Changing an antibody Fv against an anticodon-binding domain-containing protein

The target is an anticodon-binding domain-containing protein, with the sequence: MAAFLLAAYEEDEIGGEARTVLRLHPRLAPYKVAILPLSKKDSLIPIARDIFDRLGERYMVEYDDTQSIGKRYRRQDEIGTPLCITVDFDSLDDNAVTIRDRDSTQQVRVPLSDLENEVRARLGF

The starting Fv, numbered sequentially along each of VH and VL, is: VH: EVQLVQSGAEVKKPGASVKVSCKASGYKFKYAYMHWVRQAPGQGLEWIGGIFPADGETKYRRKFQGRVTMTADTSTSTVYMELSSLRSEDTAVYYCTRIRFTLVPSEFDYWGQGTLVTVSS VL: DVQVTQSPSSLSASVGDRVTITCRSSQSANSYPFPNRLSWYLHKPGKAPQLLIYGASNRKSGVPDRFSGSGSGTDFTLTISSLQPEDFATYYCLQTLEEPFTFGQGTKVEIK

Predicted starting complex, target first:
């Protein structure tokens, strides 16, 4: 375990600020996906909870609604979570969410209907 | 197409109140913030406050606290801004404008046409 | 409260000139993963303000390529690469990092 953590620890830069990232293979990550409702407003809870419950049937999933979204991304990077899924108020209009990749830091909008397939493809299992 | 259509110009005396409406169309009214911004003659733009229509949550700039009330009627997709105890320095064009609450921030992307409120004796 | 200060307050320019307007925020508008919470607006008398740039550097759809935004943290710049007749207006920056949202005092771009 310690050798994996030392080999996976990296420091780089995102948004002009330093970050610590744990580049674990997805199979080794404690959580595979983190579900991030953009705010605690009641109208986001049903979508975020549904995603959490559905993905939680197959993967170790975290639900994280504390602090700013950027701090949440950093927290997940530090523990090696490969994917973050953010639910925002556009989700109520377009039935889509944003997937953020730990390693590339790229964010992509994905329809809810494609979400489970997209997660499977990105995780590899 | 997103449209924000405001009520017509108003002339008021000092001490009165004014209520300006902003009717929205072309998007999910309940799930975007509606804000109010004004411009007095010879001055810059000034943010007054905003409302989230789905839950009625409001935030007001401190200088307007106690004089401004914003409400939303989801059945008509209309926001109202009421400013009481009017003074001559409240003479301005009042704009409604929306901002969506999304991961990639959209700023004030659509604006009403403006409502001139004139406060004179 | 976050304050934003524009510079200059006015300028005179000719068609074809490169125009640069700066906006300084009293605290960092950088809030990854959000683009910097700094936007630029064009305002002409008798018309509603128009959004030009959001997230410091993203051009709104339909805004001409001659408009560009740059900067991060506390220092931001709007550049008009080749001024056109329709660009004579007052320009405002706006911070939306935290309420109260605050506009810069404006920069009036006038014909020389």
């Amino acid at each position: 375990m310690a050798a994996f953590l030392l080999a996976a620890y990296e420091e780089d830069e995102i948004g002009g600020e330093a970050r610590t990232v744990l580049r674990l293979h997805p199979r080794l990550a404690p959580y595979k996906v983190a579900i991030l409702p953009l705010s605690k407003k009641d109208s986001l809870i049903p979508i975020a909870r549904d995603i959490f419950d559905r993905l939680g049937e197959r993967y170790m999933v975290e639900y994280d609604d504390t602090q700013s979204i950027g701090k949440r991304y950093r927290r997940q990077d530090e523990i090696g979570t490969p994917l973050c899924i953010t639910v925002d108020f556009d989700s109520l209009d377009d039935n889509a969410v944003t997937i953020r990749d730990r390693d590339s830091t790229q964010q992509v909008r994905v329809p809810l209907s494609d979400l489970e397939n997209e997660v499977r493809a990105r995780l590899g299992f | 197409e997103v449209q924000l259509v405001q009520s017509g110009a108003e002339v008021k005396k000092p001490g009165a109140s004014v209520k300006v409406s902003c009717k929205a169309s072309g998007y999910k009214f309940k799930y975007a913030y509606m804000h109010w911004v004004r411009q007095a003659p010879g001055q810059g733009l000034e943010w007054i406050g905003g409302i989230f229509p789905a839950d009625g949550e409001t935030k007001y700039r401190r200088k307007f606290q106690g004089r401004v009330t914003m409400t939303a009627d989801t059945s008509t997709s209309t926001v109202y801004m009421e400013l009481s105890s009017l003074r001559s320095e409240d003479t301005a064009v009042y704009y409604c404008t929306r901002i969506r609450f999304t991961l990639v921030p959209s700023e004030f992307d659509y604006w009403g046409q403006g409502t001139l409120v004139t406060v004179s004796s | 409260d976050v304050q934003v200060t524009q510079s200059p307050s006015s300028l005179s320019a000719s068609v074809g000139d490169r125009v640069t307007i700066t906006c300084r925020s009293s605290q960092s508008a950088n809030s990854y993963p959000f683009p910097n919470r700094l936007s630029w607006y064009l305002h002409k008398p008798g018309k509603a303000p128009q959004l030009l740039i959001y997230g410091a550097s993203n051009r709104k759809s339909g805004v001409p390529d001659r408009f560009s935004g740059s900067g991060s943290g506390t220092d931001f710049t709007l550049t008009i690469s080749s001024l056109q007749p329709e660009d004579f207006a007052t320009y405002y920056c706006l911070q939306t990092l935290e309420e109260p949202f605050t506009f810069g005092q404006g920069t009036k771009v006038e014909i020389k």

All structures and outcomes here come from computed predictions of the interface, and none has been measured.

Once VH F52Y + VL Y32F + VL P33G is made, the binder is predicted to grip the target more loosely than the starting design does. VH Phe52 originally rests against target Lys41 and Phe89, while VL Tyr32 and Pro33 share target Tyr73. Glycine may loosen the VL loop, but the variant has no reliable pose and the changes cannot be separated.

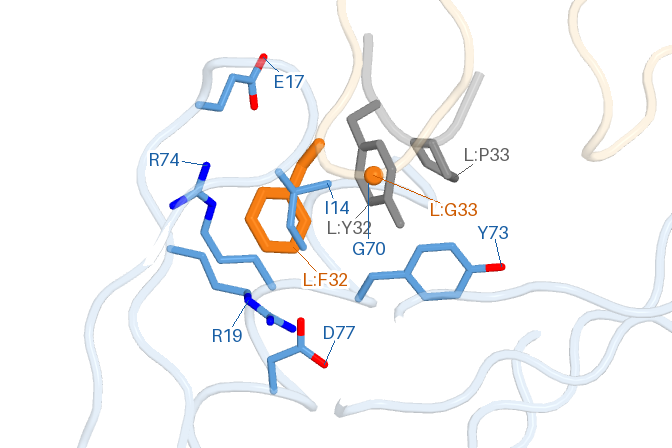
VL Y32F + VL P33G near target Ile14, Gly70 and Tyr73, with old side chains gray, new ones orange and target residues blue. Only one of the repeated predictions is pictured each time, with dashes for its possible hydrogen bonds; the text follows the consensus of the predictions, so the two can differ.

For VH F52Y + VH L103T + VL P33H, the model expects binding to fall. VH Leu103 lies against target Ile69, Thr86 and Thr98, and its backbone hydrogen-bonds to target Asp88. A shorter, more polar threonine could cover that patch less well, although the new contacts are uncertain and the other changes may contribute.

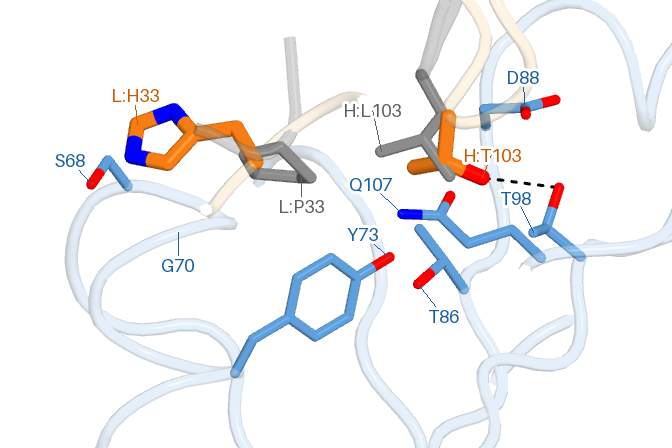
VH L103T + VL P33H with target Tyr73, Thr86, Asp88 and Thr98.

Under the VL N30S variant, the predicted interaction is essentially unaffected. VL Asn30 hydrogen-bonds to the backbone of target Gly15. Serine might replace that bond, or the bond might matter little; the pose is too uncertain to say. The starting design remains the running best.

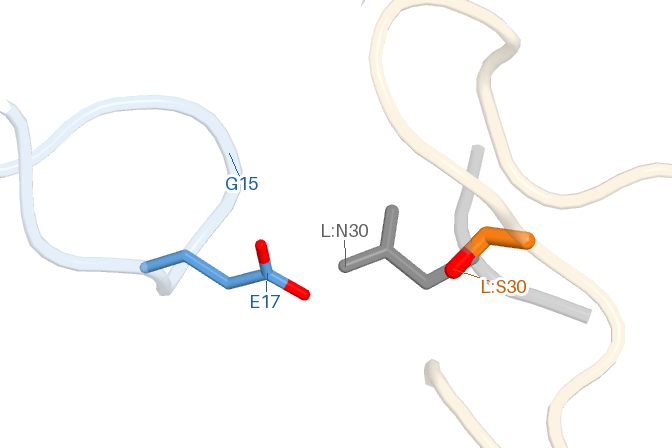
VL N30S, laid onto the earlier pose, beside target Gly15 and Glu17.

When VH Y31W + VH Y33F + VH R100Q is tried, binding drops, per the model. Beforehand, VH Tyr31 contacts target Ser43, Phe89 and Leu92, VH Tyr33 grazes target Lys41, and VH Arg100 forms a salt bridge with target Asp90. Neutral glutamine cannot keep that charge pairing, a plausible cost, though no dependable structure shows which change matters.

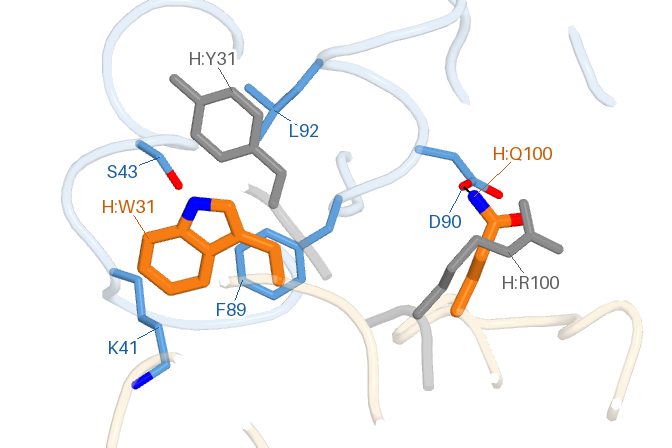
VH Y31W + VH R100Q with target Ser43, Phe89, Asp90 and Leu92.

The binder is changed by VL Y32V, and what follows is a predicted impairment of binding. The tyrosine lies against target Ile14 and Tyr73 and shares a backbone hydrogen bond with target Gly70. Valine's placement is unresolved, but its short, branched side chain probably cannot span the surface that the ring covers.

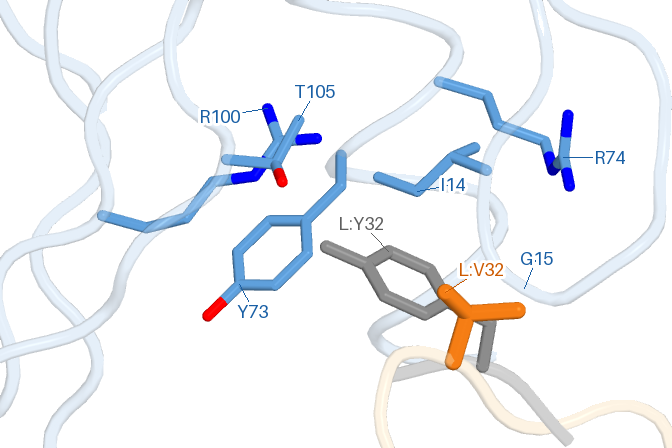
VL Y32V, laid onto the earlier pose, near target Ile14, Tyr73 and Arg74.

Once VL P33V is made, the binder is expected to grip more tightly than the running best. Valine keeps proline's contacts with target Ile69 and Tyr73 and adds Gly70, all helical residues. Elsewhere, VH Lys28 gains a hydrogen bond to the backbone of target Leu92, VH Arg100 settles against target Asp90, and VL Tyr32 reaches target Arg19. Releasing proline's backbone constraint while staying nonpolar may let CDR-L1 seat better. This change is carried forward.

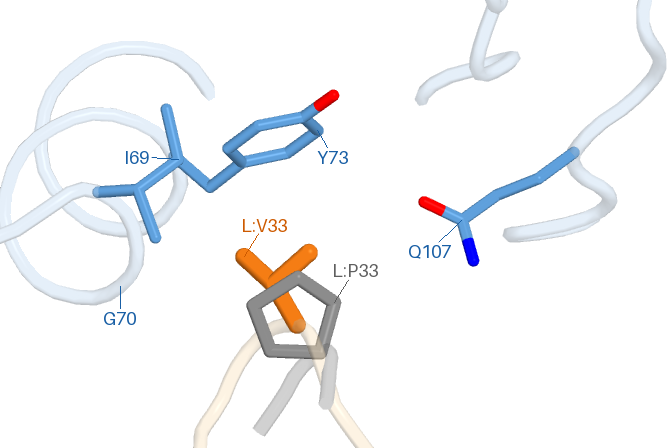
VL P33V with target Ile69, Gly70, Tyr73 and Gln107.

For VH M34I + VH F101V + VH T102G, the model expects binding to fall. In the running best, VH Phe101 touches target Leu38, Ser39 and Phe89, VH Thr102 touches target Asp88 and Asp90, and VH Met34 has no consistent partner. Losing the ring beside target Phe89 is a possible cause, but the variant cannot be placed reliably.

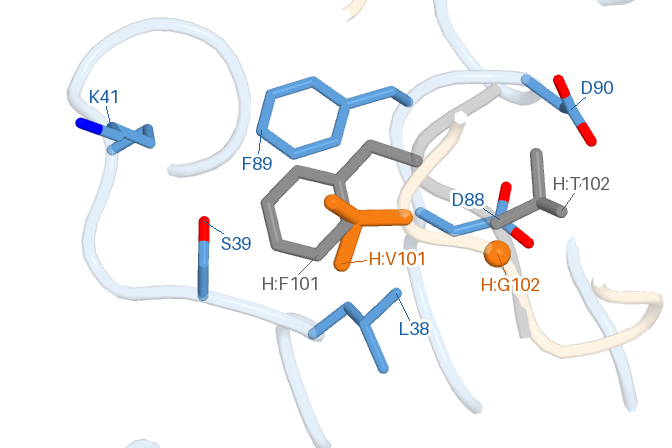
VH F101V + VH T102G among target Leu38, Asp88, Phe89 and Asp90.

Under VH R100K + VH F101Q + VL Y32N, the interaction is predicted to be disfavoured. Lysine retains the charge facing target Asp90, but two aromatic rings become polar amides. VL Tyr32 by now contacts target Ile14, Arg19, Gly70, Tyr73 and Arg74 and hydrogen-bonds to Asp77. The amides likely cover less surface, though their contacts are unknown.

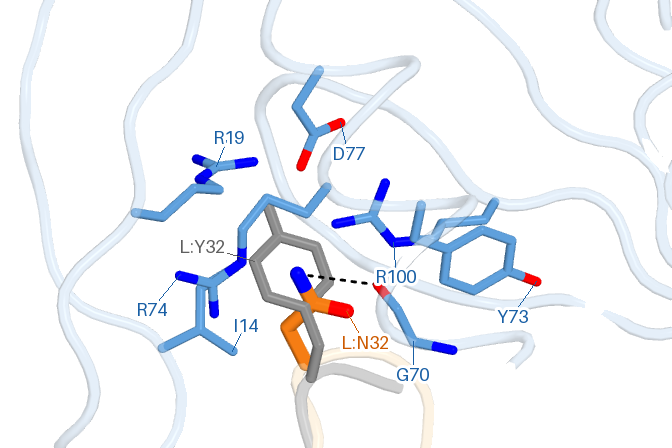
VL Y32N with target Ile14, Arg19, Tyr73, Arg74 and Asp77.

With VH D55W tried alone, modelled binding drops. VH Asp55, in CDR-H2, forms a salt bridge with Lys41 on a target loop. Tryptophan removes the negative charge and adds considerable bulk. Either could hurt, and no trustworthy pose distinguishes them.

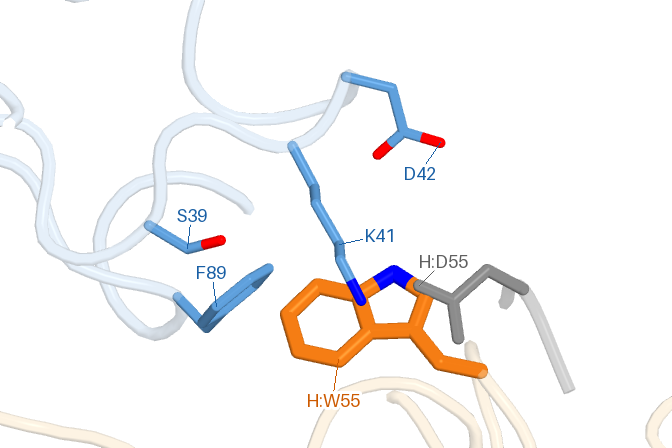
VH D55W near target Ser39, Lys41, Asp42 and Phe89.

The binder is changed by VH K28D + VL Y32Q + VL V33T, and a large impairment is predicted. VH Lys28 pairs with target Asp93, so aspartate would bring like charges together. Glutamine removes the VL Tyr32 ring, and threonine puts a hydroxyl where VL Val33 meets target Ile69 and Tyr73. All are plausible costs, but the resulting geometry is unclear.

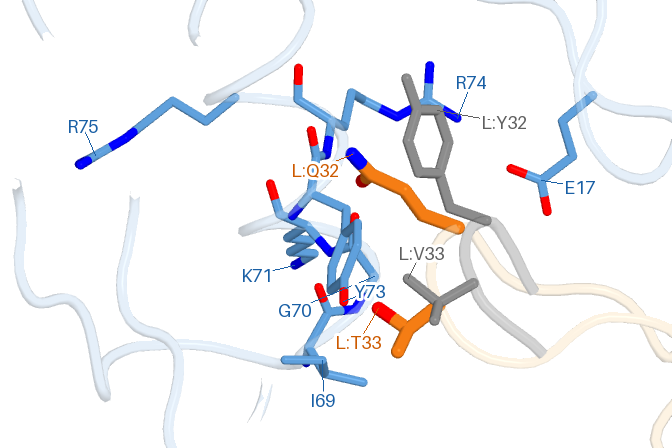
VL Y32Q + VL V33T, laid onto the earlier pose, with target Ile69, Gly70, Tyr73 and Arg74.

Once VH R100H is made, the binder is predicted to grip far more loosely than the running best. This single change replaces the arginine that lies against target Asp90 and forms a salt bridge with it. Histidine is shorter and mostly uncharged at neutral pH. Although its position is uncertain, the result suggests that reach and positive charge matter here.

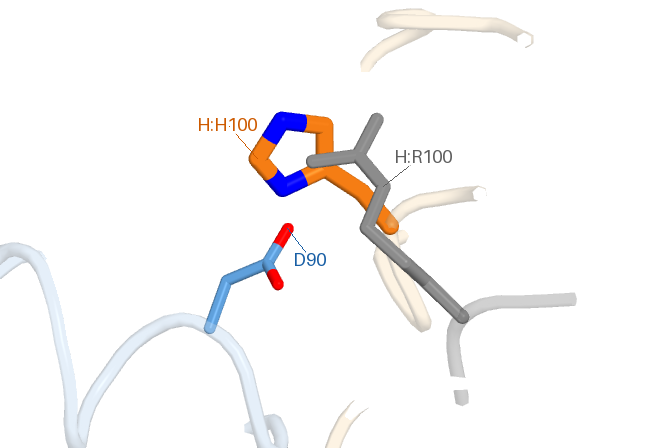
VH R100H beside target Asp90.

For VH Y33P + VH T102G + VL N30S, the model expects binding to fall steeply, and offers no reliable pose. VL N30S was neutral alone in the starting design, which points tentatively to the VH changes. VH Tyr33 only brushes target Lys41, so its contacts explain little, but proline could distort CDR-H1. Glycine removes the side chain facing target Asp88 and Asp90.

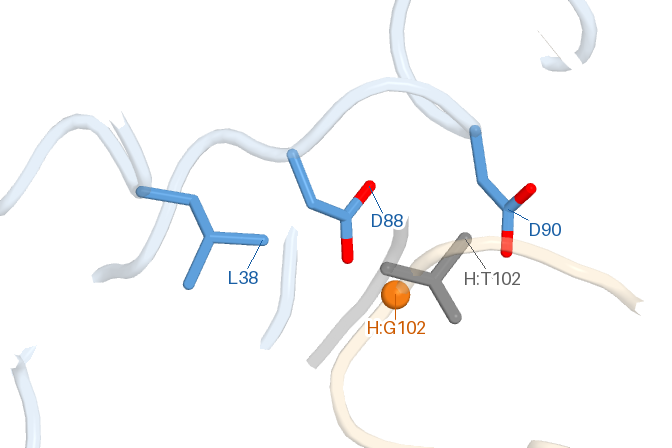
VH T102G with target Leu38, Asp88 and Asp90.

Under VH T102G + VH V104L + VH P105S, the interaction is predicted to be strongly favoured. VH Val104 and Pro105 make no steady target contact. In their place, VH Leu104 lies across target strand residues Thr98, Gln107, Val108 and Arg109, and VH Ser105 hydrogen-bonds to target Asp90. VH Gly102 only skims the target, giving up threonine's packing.

Elsewhere, VH Tyr33 gains target Phe89 and VL Tyr32 gains target Glu17, while VH Arg100 loses its close packing with target Asp90 and VL Tyr32 leaves target Gly70. Leucine's reach and serine's hydroxyl plausibly extend the CDR-H3 interface, perhaps helped by a more flexible backbone. No change is isolated, and VH T102G also appears in two losing variants. All three changes are carried forward.

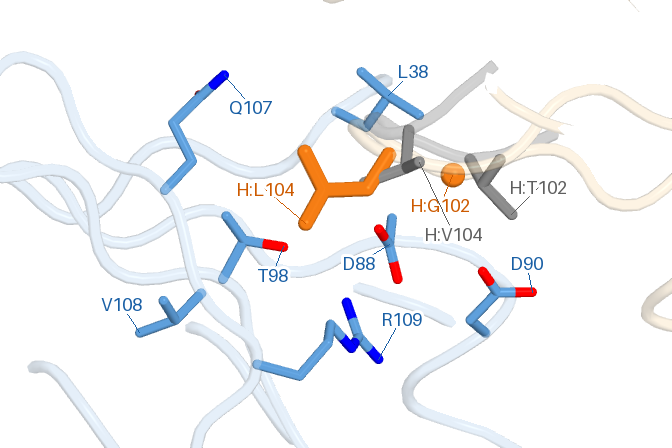
VH T102G + VH V104L with target Asp88, Asp90, Thr98, Gln107, Val108 and Arg109.

When VH L103I is tried, binding holds about steady, per the model. Isoleucine keeps the contacts with target Thr86 and Thr98 and the backbone hydrogen bond to Asp88, suggesting that either aliphatic shape fits. VH Leu104 loses target Arg109 and VL Val33 loses target Gly70, apparently at little cost. The running best keeps leucine.

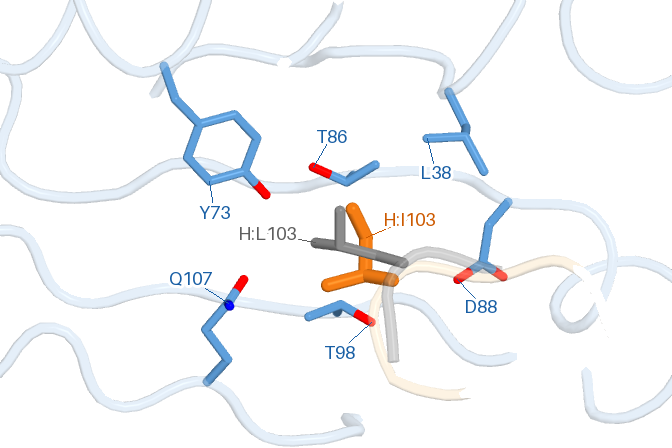
VH L103I near target Thr86, Asp88 and Thr98.

The binder is changed by VH K28M + VL Y32E + VL V33R, and the prediction is a severe impairment. Methionine cannot supply lysine's hydrogen bond to the backbone of target Leu92. Glutamate would sit near acidic target Glu17 and Asp77, and arginine would bring bulk and charge to target Ile69 and Tyr73. These explanations rest on the old contacts, since the new ones are unresolved.

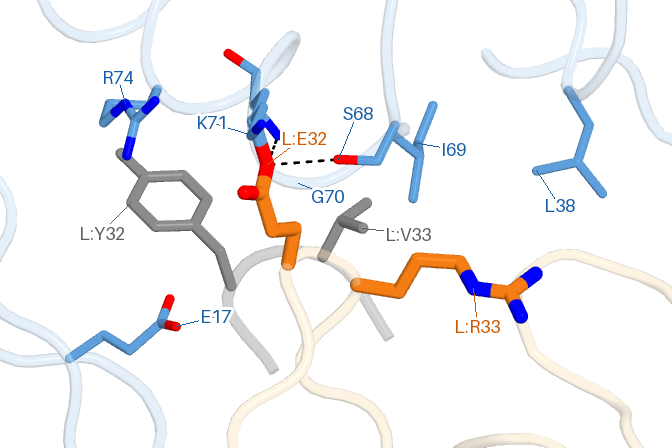
VL Y32E + VL V33R with target Glu17, Ile69, Gly70 and Arg74.

The best design overall carries VL P33V + VH T102G + VH V104L + VH P105S. It has a confidently modelled interface and is predicted to bind far better than the start. Its sequence is: VH: EVQLVQSGAEVKKPGASVKVSCKASGYKFKYAYMHWVRQAPGQGLEWIGGIFPADGETKYRRKFQGRVTMTADTSTSTVYMELSSLRSEDTAVYYCTRIRFGLLSSEFDYWGQGTLVTVSS VL: DVQVTQSPSSLSASVGDRVTITCRSSQSANSYVFPNRLSWYLHKPGKAPQLLIYGASNRKSGVPDRFSGSGSGTDFTLTISSLQPEDFATYYCLQTLEEPFTFGQGTKVEIK

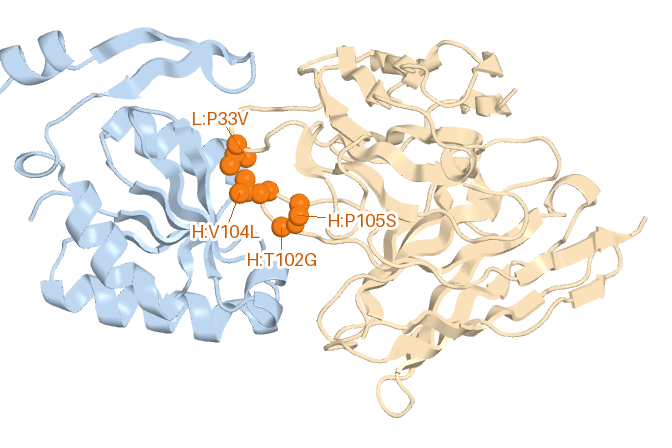
The whole final complex, with the target pale blue, the binder pale orange and side chains that differ from the start as orange spheres.

For this target, the predictions favour matched charges around nonpolar packing. VH Arg100 pairs with target Asp90 and Asp93, while VH Asp55 and Glu57 pair with target Lys41. Aromatic VH Tyr33, Phe52 and Phe101 gather around target Phe89, and VH Lys28 hydrogen-bonds to the backbone of target Leu92, though none of these four is tested alone.

Further along CDR-H3, they favour leucine or isoleucine at VH 103, against target Thr86 and Thr98. They also favour VH Gly102, Leu104 and Ser105 as a set, which reaches the target's strands and adds a hydrogen bond to its Asp90. In CDR-L1, they favour a broad tyrosine at VL 32 and a compact, nonpolar valine at VL 33, against the target helix around Ile69 and Tyr73.

The clearest things to avoid, each predicted to weaken binding on its own, are histidine at VH 100, tryptophan at VH 55 and valine at VL 32. Combined changes argue more tentatively against losing the ring at VH 101, putting proline at VH 33, or placing charged side chains at VL 32 and 33.